Substitutions in a minibinder against hemocin immunity protein

The target was the hemocin immunity protein from Avibacterium.

Target sequence: MLALFFNDMGVPGTFLPYIERGVFRCNYLVLVSQDKQTPIELGAFILFRPVHQKYAVQLEQLLKKSIGHFDPMVEREIGKLLGYQEEDISLYINNCKKELRQA

Starting binder sequence: LSETRRFVEELRELIEESREGPGYRTSFRAQELAARFSGTPLLRELSSAVVMVAAMMPSKLEELADELEAAAGDEEKARAVAQRFIDPVLES

In silico complex, binder last:
Amino acid sequence: MLALFFNDMGVPGTFLPYIERGVFRCNYLVLVSQDKQTPIELGAFILFRPVHQKYAVQLEQLLKKSIGHFDPMVEREIGKLLGYQEEDISLYINNCKKELRQA
Amino acid sequence: LSETRRFVEELRELIEESREGPGYRTSFRAQELAARFSGTPLLRELSSAVVMVAAMMPSKLEELADELEAAAGDEEKARAVAQRFIDPVLES
Repeated sequence: MLALFFNDMGVPGTFLPYIERGVFRCNYLVLVSQDKQTPIELGAFILFRPVHQKYAVQLEQLLKKSIGHFDPMVEREIGKLLGYQEEDISLYINNCKKELRQA
Repeated sequence: LSETRRFVEELRELIEESREGPGYRTSFRAQELAARFSGTPLLRELSSAVVMVAAMMPSKLEELADELEAAAGDEEKARAVAQRFIDPVLES
């Protein structure tokens, strides 16, 4: 299971001792949308246990696909990696679909 | 109302808002809640548990809120709830 934090709040201080002890690792990346009309640049921290390194790499790739582009399958996989229940993931995805249809 | 009961009310609002707001930002809202409830050692322990659970096991947040509500008015019980929910975060 993985945690995601954005640059506006950063990683909560409650996690810092565990990062220093190696209980968690933390990767930082900058997400940039490919759409010049709606440029997005967003800093993200991914917090994970070392045994989950492979899943952290998967999350990084999914986030790169997600920025500035709605794909229900990508969003579902992100939600699973972050530990959300399927019901909450489906609710979020369905709300996004409704908003895109009405735009 | 006890400070724990007030905290739980705000936590339930956070959970509901996270279902309707931008996806996967429960941890962001938890940090905002923690900033508002940091005035006592008890509140710091409870808000730390919420921050950690929201970040690593968001599907458990409603269960945490239920158990903290049941422990309202009993600081030792509320701390025990918080610790019990943190333990799986550190092991998962």

Nothing here was measured; all structures and effects on binding are predictions.

The first step changed binder Tyr24 to Arg, Ala71 to Val and Ser92 to Gln. Modelling indicated essentially unaltered binding, so the parent sequence, the best design so far, stayed. Tyr24 had lain against target Ile78, Gly79, Leu82, Tyr84 and Tyr92 and hydrogen bonded to the Glu75 backbone. Arginine instead met target Leu4 and Phe6 and formed a salt bridge with Glu75, perhaps an even trade. The other two positions made little or no contact.

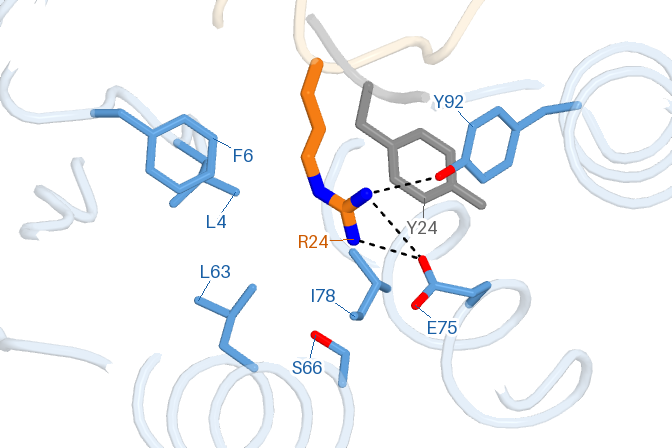
Binder Tyr24 to Arg, with the old side chain gray, the new one orange, and target residues including Leu4, Phe6 and Glu75 blue. Each close-up shows one of several predicted models, with close polar atoms joined by dashes; the discussion ignores those that don't recur across predictions.

With Glu13 to Gln, in the binder's first helix, predicted binding was preserved. Neither side chain held a contact with the target, and the substitution was not kept.

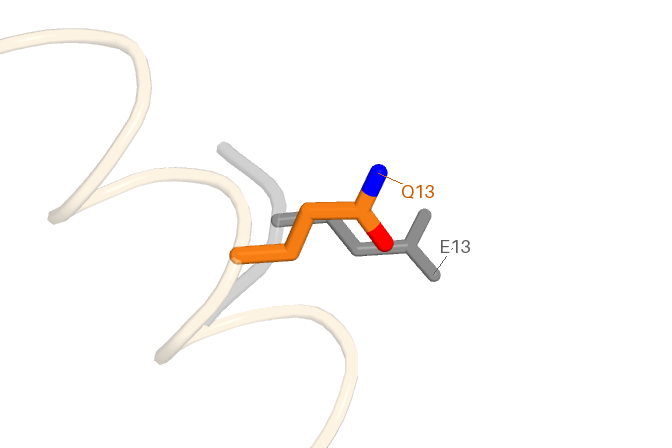
Binder Glu13 to Gln, with no target residue near enough to draw.

For binder Tyr24 to Gly with Gln31 to Thr, both in helix 2, the prediction was a loss of binding. Glycine gave up the tyrosine's broad packing and hydrogen bond, while threonine kept target Pro12 but lost Met9. Less buried surface probably explained the result, and the parent sequence stood.

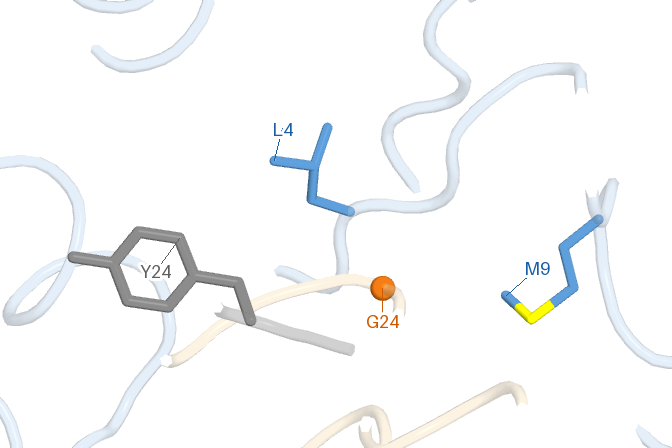
Binder Tyr24 to Gly near target Leu4 and Met9, with the old binder overlaid on the new pose.

Owing to binder Glu20 to Gly and Phe28 to Arg, the modelled complex strengthened. Arg28, in helix 2, lay against target Met9 as phenylalanine had, and added a salt bridge to target Asp8. In the preceding loop, where Glu20 had made no lasting contact, the Gly20 backbone hydrogen bonded to target Asn95. Nearby, binder Pro22 gained target Tyr92, binder Gly23 bonded to target Tyr84, and binder Tyr24 moved onto target Phe6. Either substitution could have been responsible, and both entered the parent sequence.

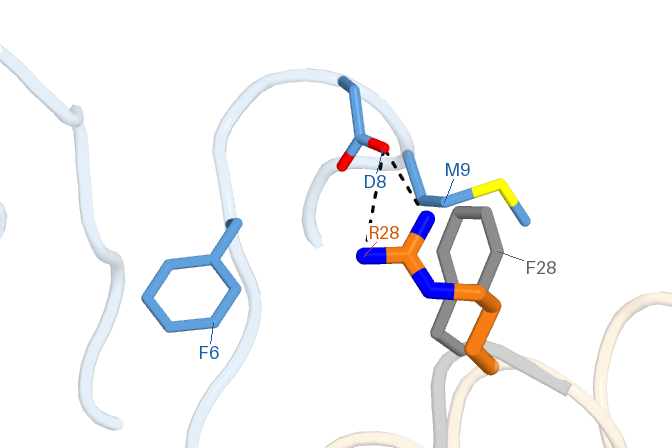
Binder Phe28 to Arg beside target Phe6, Asp8 and Met9.

Modelling of binder Pro22 to Ile showed impaired binding. Isoleucine kept the contact with target Tyr92 and added Tyr84, but the hydrogen bonds from binder Gly20 to target Asn95 and from binder Thr26 to target Tyr84 disappeared. Proline's rigid ring may have held the loop in a shape that served its neighbours, and it was retained.

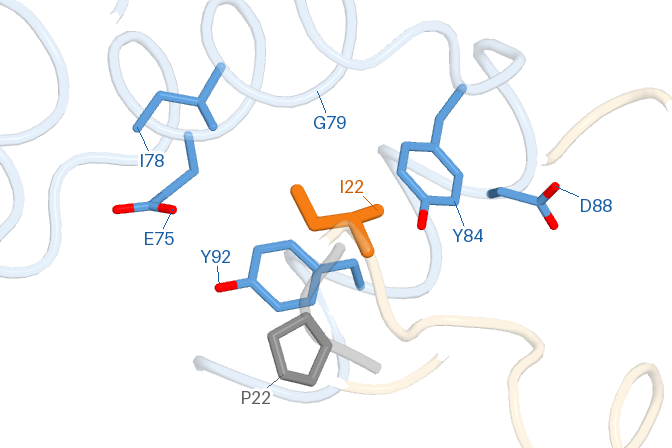
Binder Pro22 to Ile among target residues including Tyr84, Asp88 and Tyr92.

Under binder Arg28 to Val and Ser59 to Glu, predicted binding was impaired, and neither was kept. Valine still touched target Met9 but could not pair with Asp8. Glu59, in helix 4, met target Gln85 as serine had, although binder Pro58 lost target Gly83. The missing salt bridge was a likely cause, but the step did not isolate it.

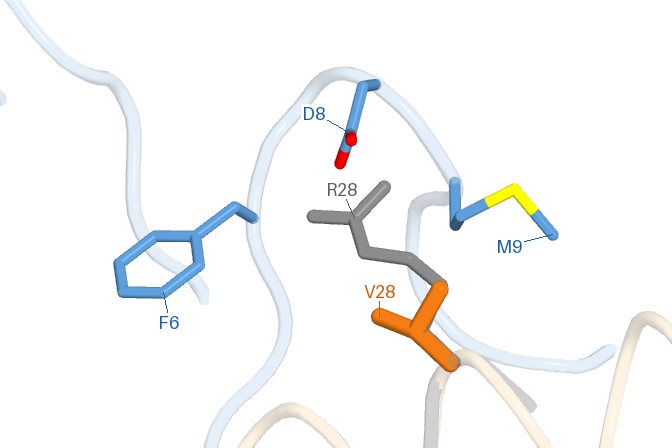
Binder Arg28 to Val beside target Phe6, Asp8 and Met9.

The computed result for binder Arg19 to Tyr, Tyr24 to Lys and Ala55 to Thr was a loss of binding. Loop position 19 gave up its salt bridge to target Asp88, while Lys24 stayed on target Phe6. In helix 3, Ala55 had fitted against target Phe5 and Phe15; threonine kept only Phe5, perhaps because a branched, polar group suited that aromatic patch poorly. The parent sequence was unchanged.

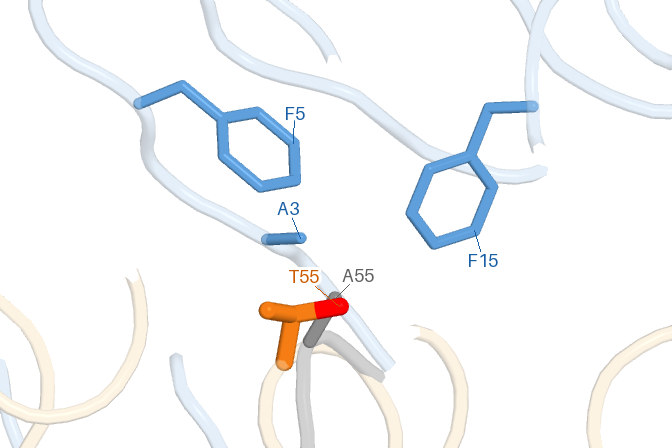
Binder Ala55 to Thr with target Ala3, Phe5 and Phe15.

With binder Pro22 to Trp, Tyr24 to Val and Pro58 to Leu, the predicted complex weakened greatly, and all three were dropped. Tryptophan spread from target Tyr92 to Glu75, Gly79 and Tyr84, valine stayed on target Phe6, and leucine kept target Tyr84 but lost Gly83. Binder Arg19 also lost its salt bridge and binder Thr26 its hydrogen bond, suggesting that the added bulk displaced useful polar contacts.

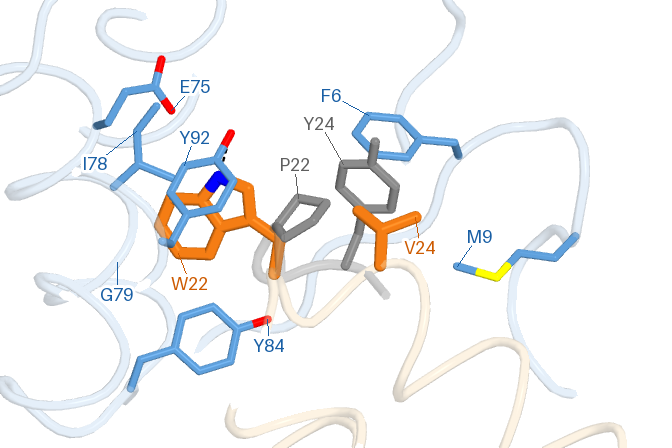
Binder Pro22 to Trp and Tyr24 to Val with target residues including Phe6, Glu75, Tyr84 and Tyr92.

For binder Gly23 to Ser, Arg28 to Asp and Leu90 to Arg, modelling gave impaired binding. Serine kept the backbone hydrogen bond to target Tyr84. Aspartate replaced the salt bridge with a negative charge beside target Asp8, probably a repulsive pairing. In helix 5, Leu90 had covered target Tyr18 and Phe24, whereas arginine met only Tyr18. None was carried forward.

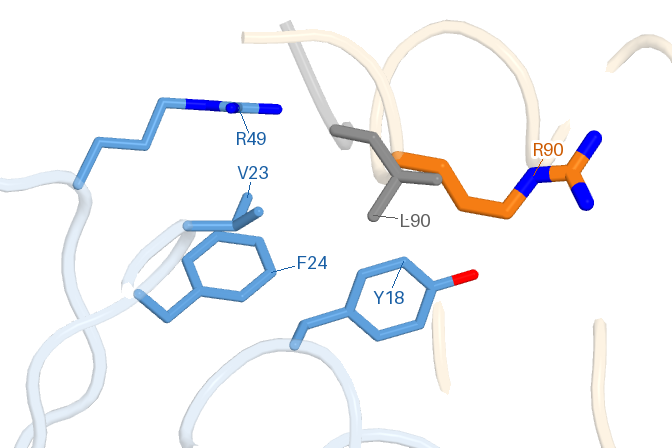
Binder Leu90 to Arg with target Tyr18, Val23, Phe24 and Arg49.

Predicted binding under binder Gln31 to Phe was reduced, so glutamine stayed. Both side chains lay against target Met9 and Pro12, and the contacts did not explain the loss.

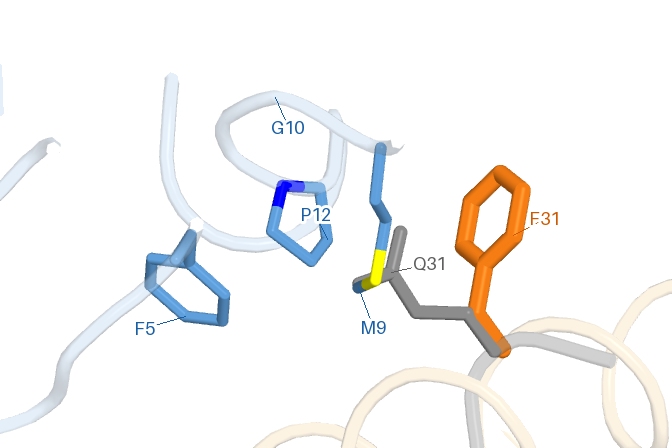
Binder Gln31 to Phe with target Phe5, Met9, Gly10 and Pro12.

The prediction for binder Gly23 to Pro was a gain in binding. At the start of helix 2, proline preserved the backbone hydrogen bond to target Tyr84 and added packing against target Leu82, Tyr84 and Tyr92. Its ring probably filled a hydrophobic space that glycine had left open, and may also have stiffened the backbone. It joined the parent sequence.

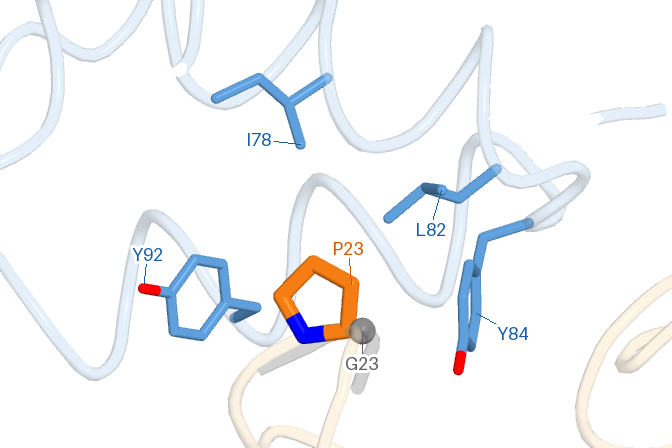
Binder Gly23 to Pro with target Ile78, Leu82, Tyr84 and Tyr92.

After binder Glu9 to Arg, the modelled complex held about as before. This helix 1 position had no lasting target contact with either charge, and the substitution was not adopted.

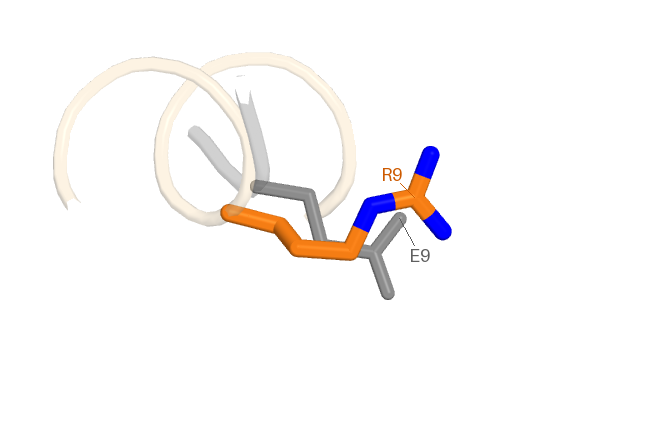
Binder Glu9 to Arg, with no target residue close enough to show.

Modelling of binder Gly21 to Ala, Thr26 to Leu and Ser27 to Pro showed improved binding. In helix 2, leucine exchanged threonine's hydrogen bond to target Tyr84 for packing against that residue, and proline settled on target Phe5, which serine had only grazed. Loop position 21 remained marginal, and binder Gln31 lost target Pro12. Nonpolar cover for the two aromatic residues plausibly drove the gain, and all three substitutions entered the parent sequence.

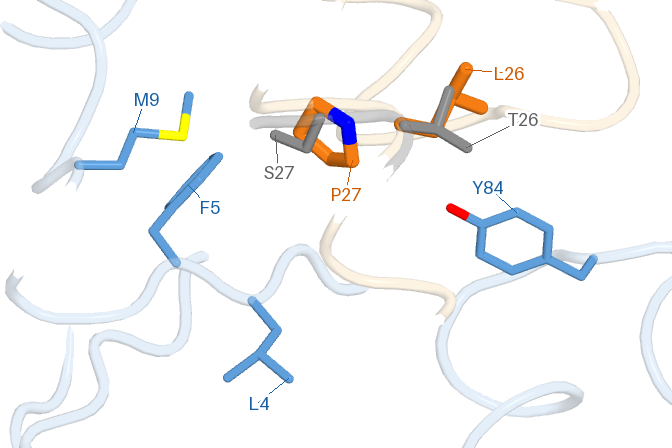
Binder Ser27 to Pro and Thr26 to Leu with target Leu4, Phe5, Met9 and Tyr84.

Under binder Leu26 to Val and Val51 to Tyr, predicted binding was severely impaired. Val26 still met target Tyr84. In helix 3, Tyr51 kept target Pro12 and Thr14 and added Phe5, but binder Ser48 lost its hydrogen bond to target Thr14 and binder Pro58 lost target Leu82. The large ring may have crowded a closely fitted surface. Neither substitution was kept.

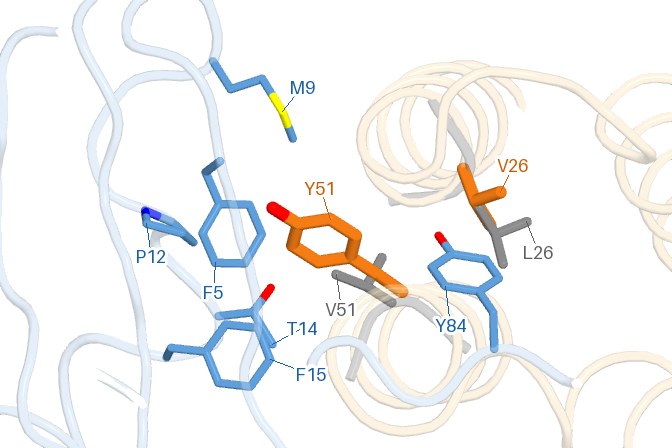
Binder Val51 to Tyr and Leu26 to Val with target residues including Phe5, Pro12, Thr14 and Tyr84.

The computed result for binder Ala54 to Leu, Ala55 to Gly and Glu91 to Trp was a large loss of binding, and the parent sequence stood. Without alanine's methyl group, position 55 only brushed target Phe5 and Phe15, possibly leaving a cavity. Position 54 lost its faint contact with target Tyr84, and position 91, near the binder's end, lost its backbone hydrogen bond to target Arg49. Their separate shares were unresolved.

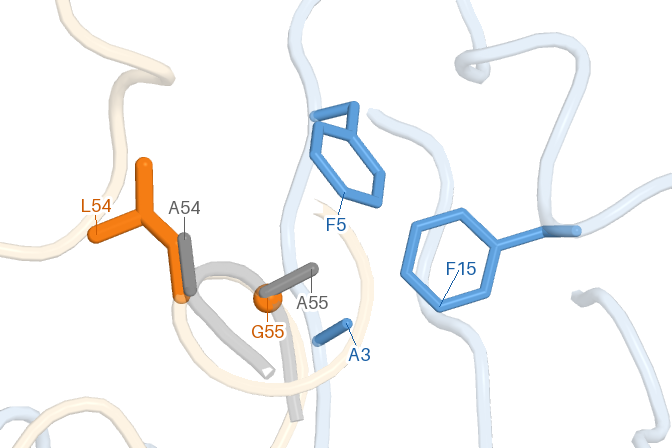
Binder Ala55 to Gly and Ala54 to Leu with target Ala3, Phe5 and Phe15.

With binder Gln31 to Thr alone, the predicted complex was about as strong as before, and glutamine was retained. Packing against target Met9 faded to a light touch at no evident cost. This pointed to Tyr24 to Gly as the cause of the earlier paired loss, though the parent sequence had since changed.

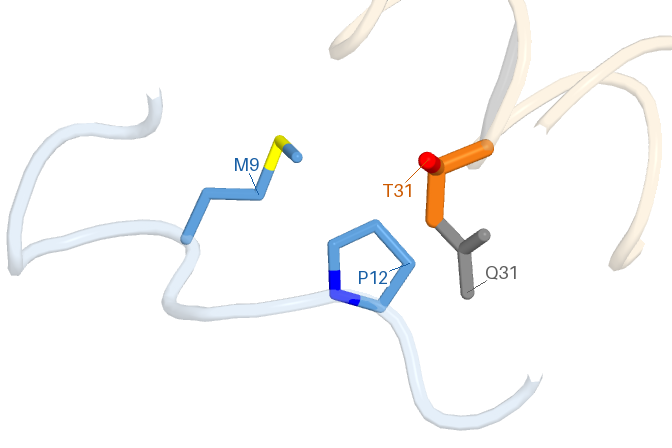
Binder Gln31 to Thr with target Met9 and Pro12.

The best design carried Glu20 to Gly, Gly21 to Ala, Gly23 to Pro, Thr26 to Leu, Ser27 to Pro and Phe28 to Arg. It was predicted to bind far better than the starting binder, with a confidently modelled interface.

Final binder sequence: LSETRRFVEELRELIEESRGAPPYRLPRRAQELAARFSGTPLLRELSSAVVMVAAMMPSKLEELADELEAAAGDEEKARAVAQRFIDPVLES

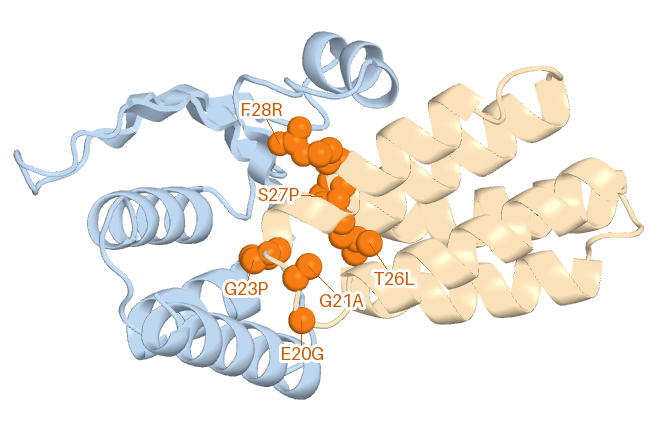
The whole final complex, with the target pale blue, the binder pale orange and side chains that differ from the start as orange spheres.

Overall, the predictions favored closely fitting nonpolar side chains against the target's aromatic residues: binder Pro22, Pro23 and Leu26 at target Tyr84 and Tyr92, binder Pro27 and Ala55 at target Phe5, and binder Met52, Met56 and Leu90 across target Phe15, Tyr18 and Phe24. They also favored arginines at binder positions 19 and 28, opposite target Asp88 and Asp8. Among the gains, only Pro23 was tested alone.

The predictions disfavored isoleucine at binder position 22 and phenylalanine at 31. With less certainty, because these came in combinations, they argued against removing either arginine's salt bridge, putting glycine at binder position 24, placing a bulky ring at 51, or making Ala55 larger or smaller.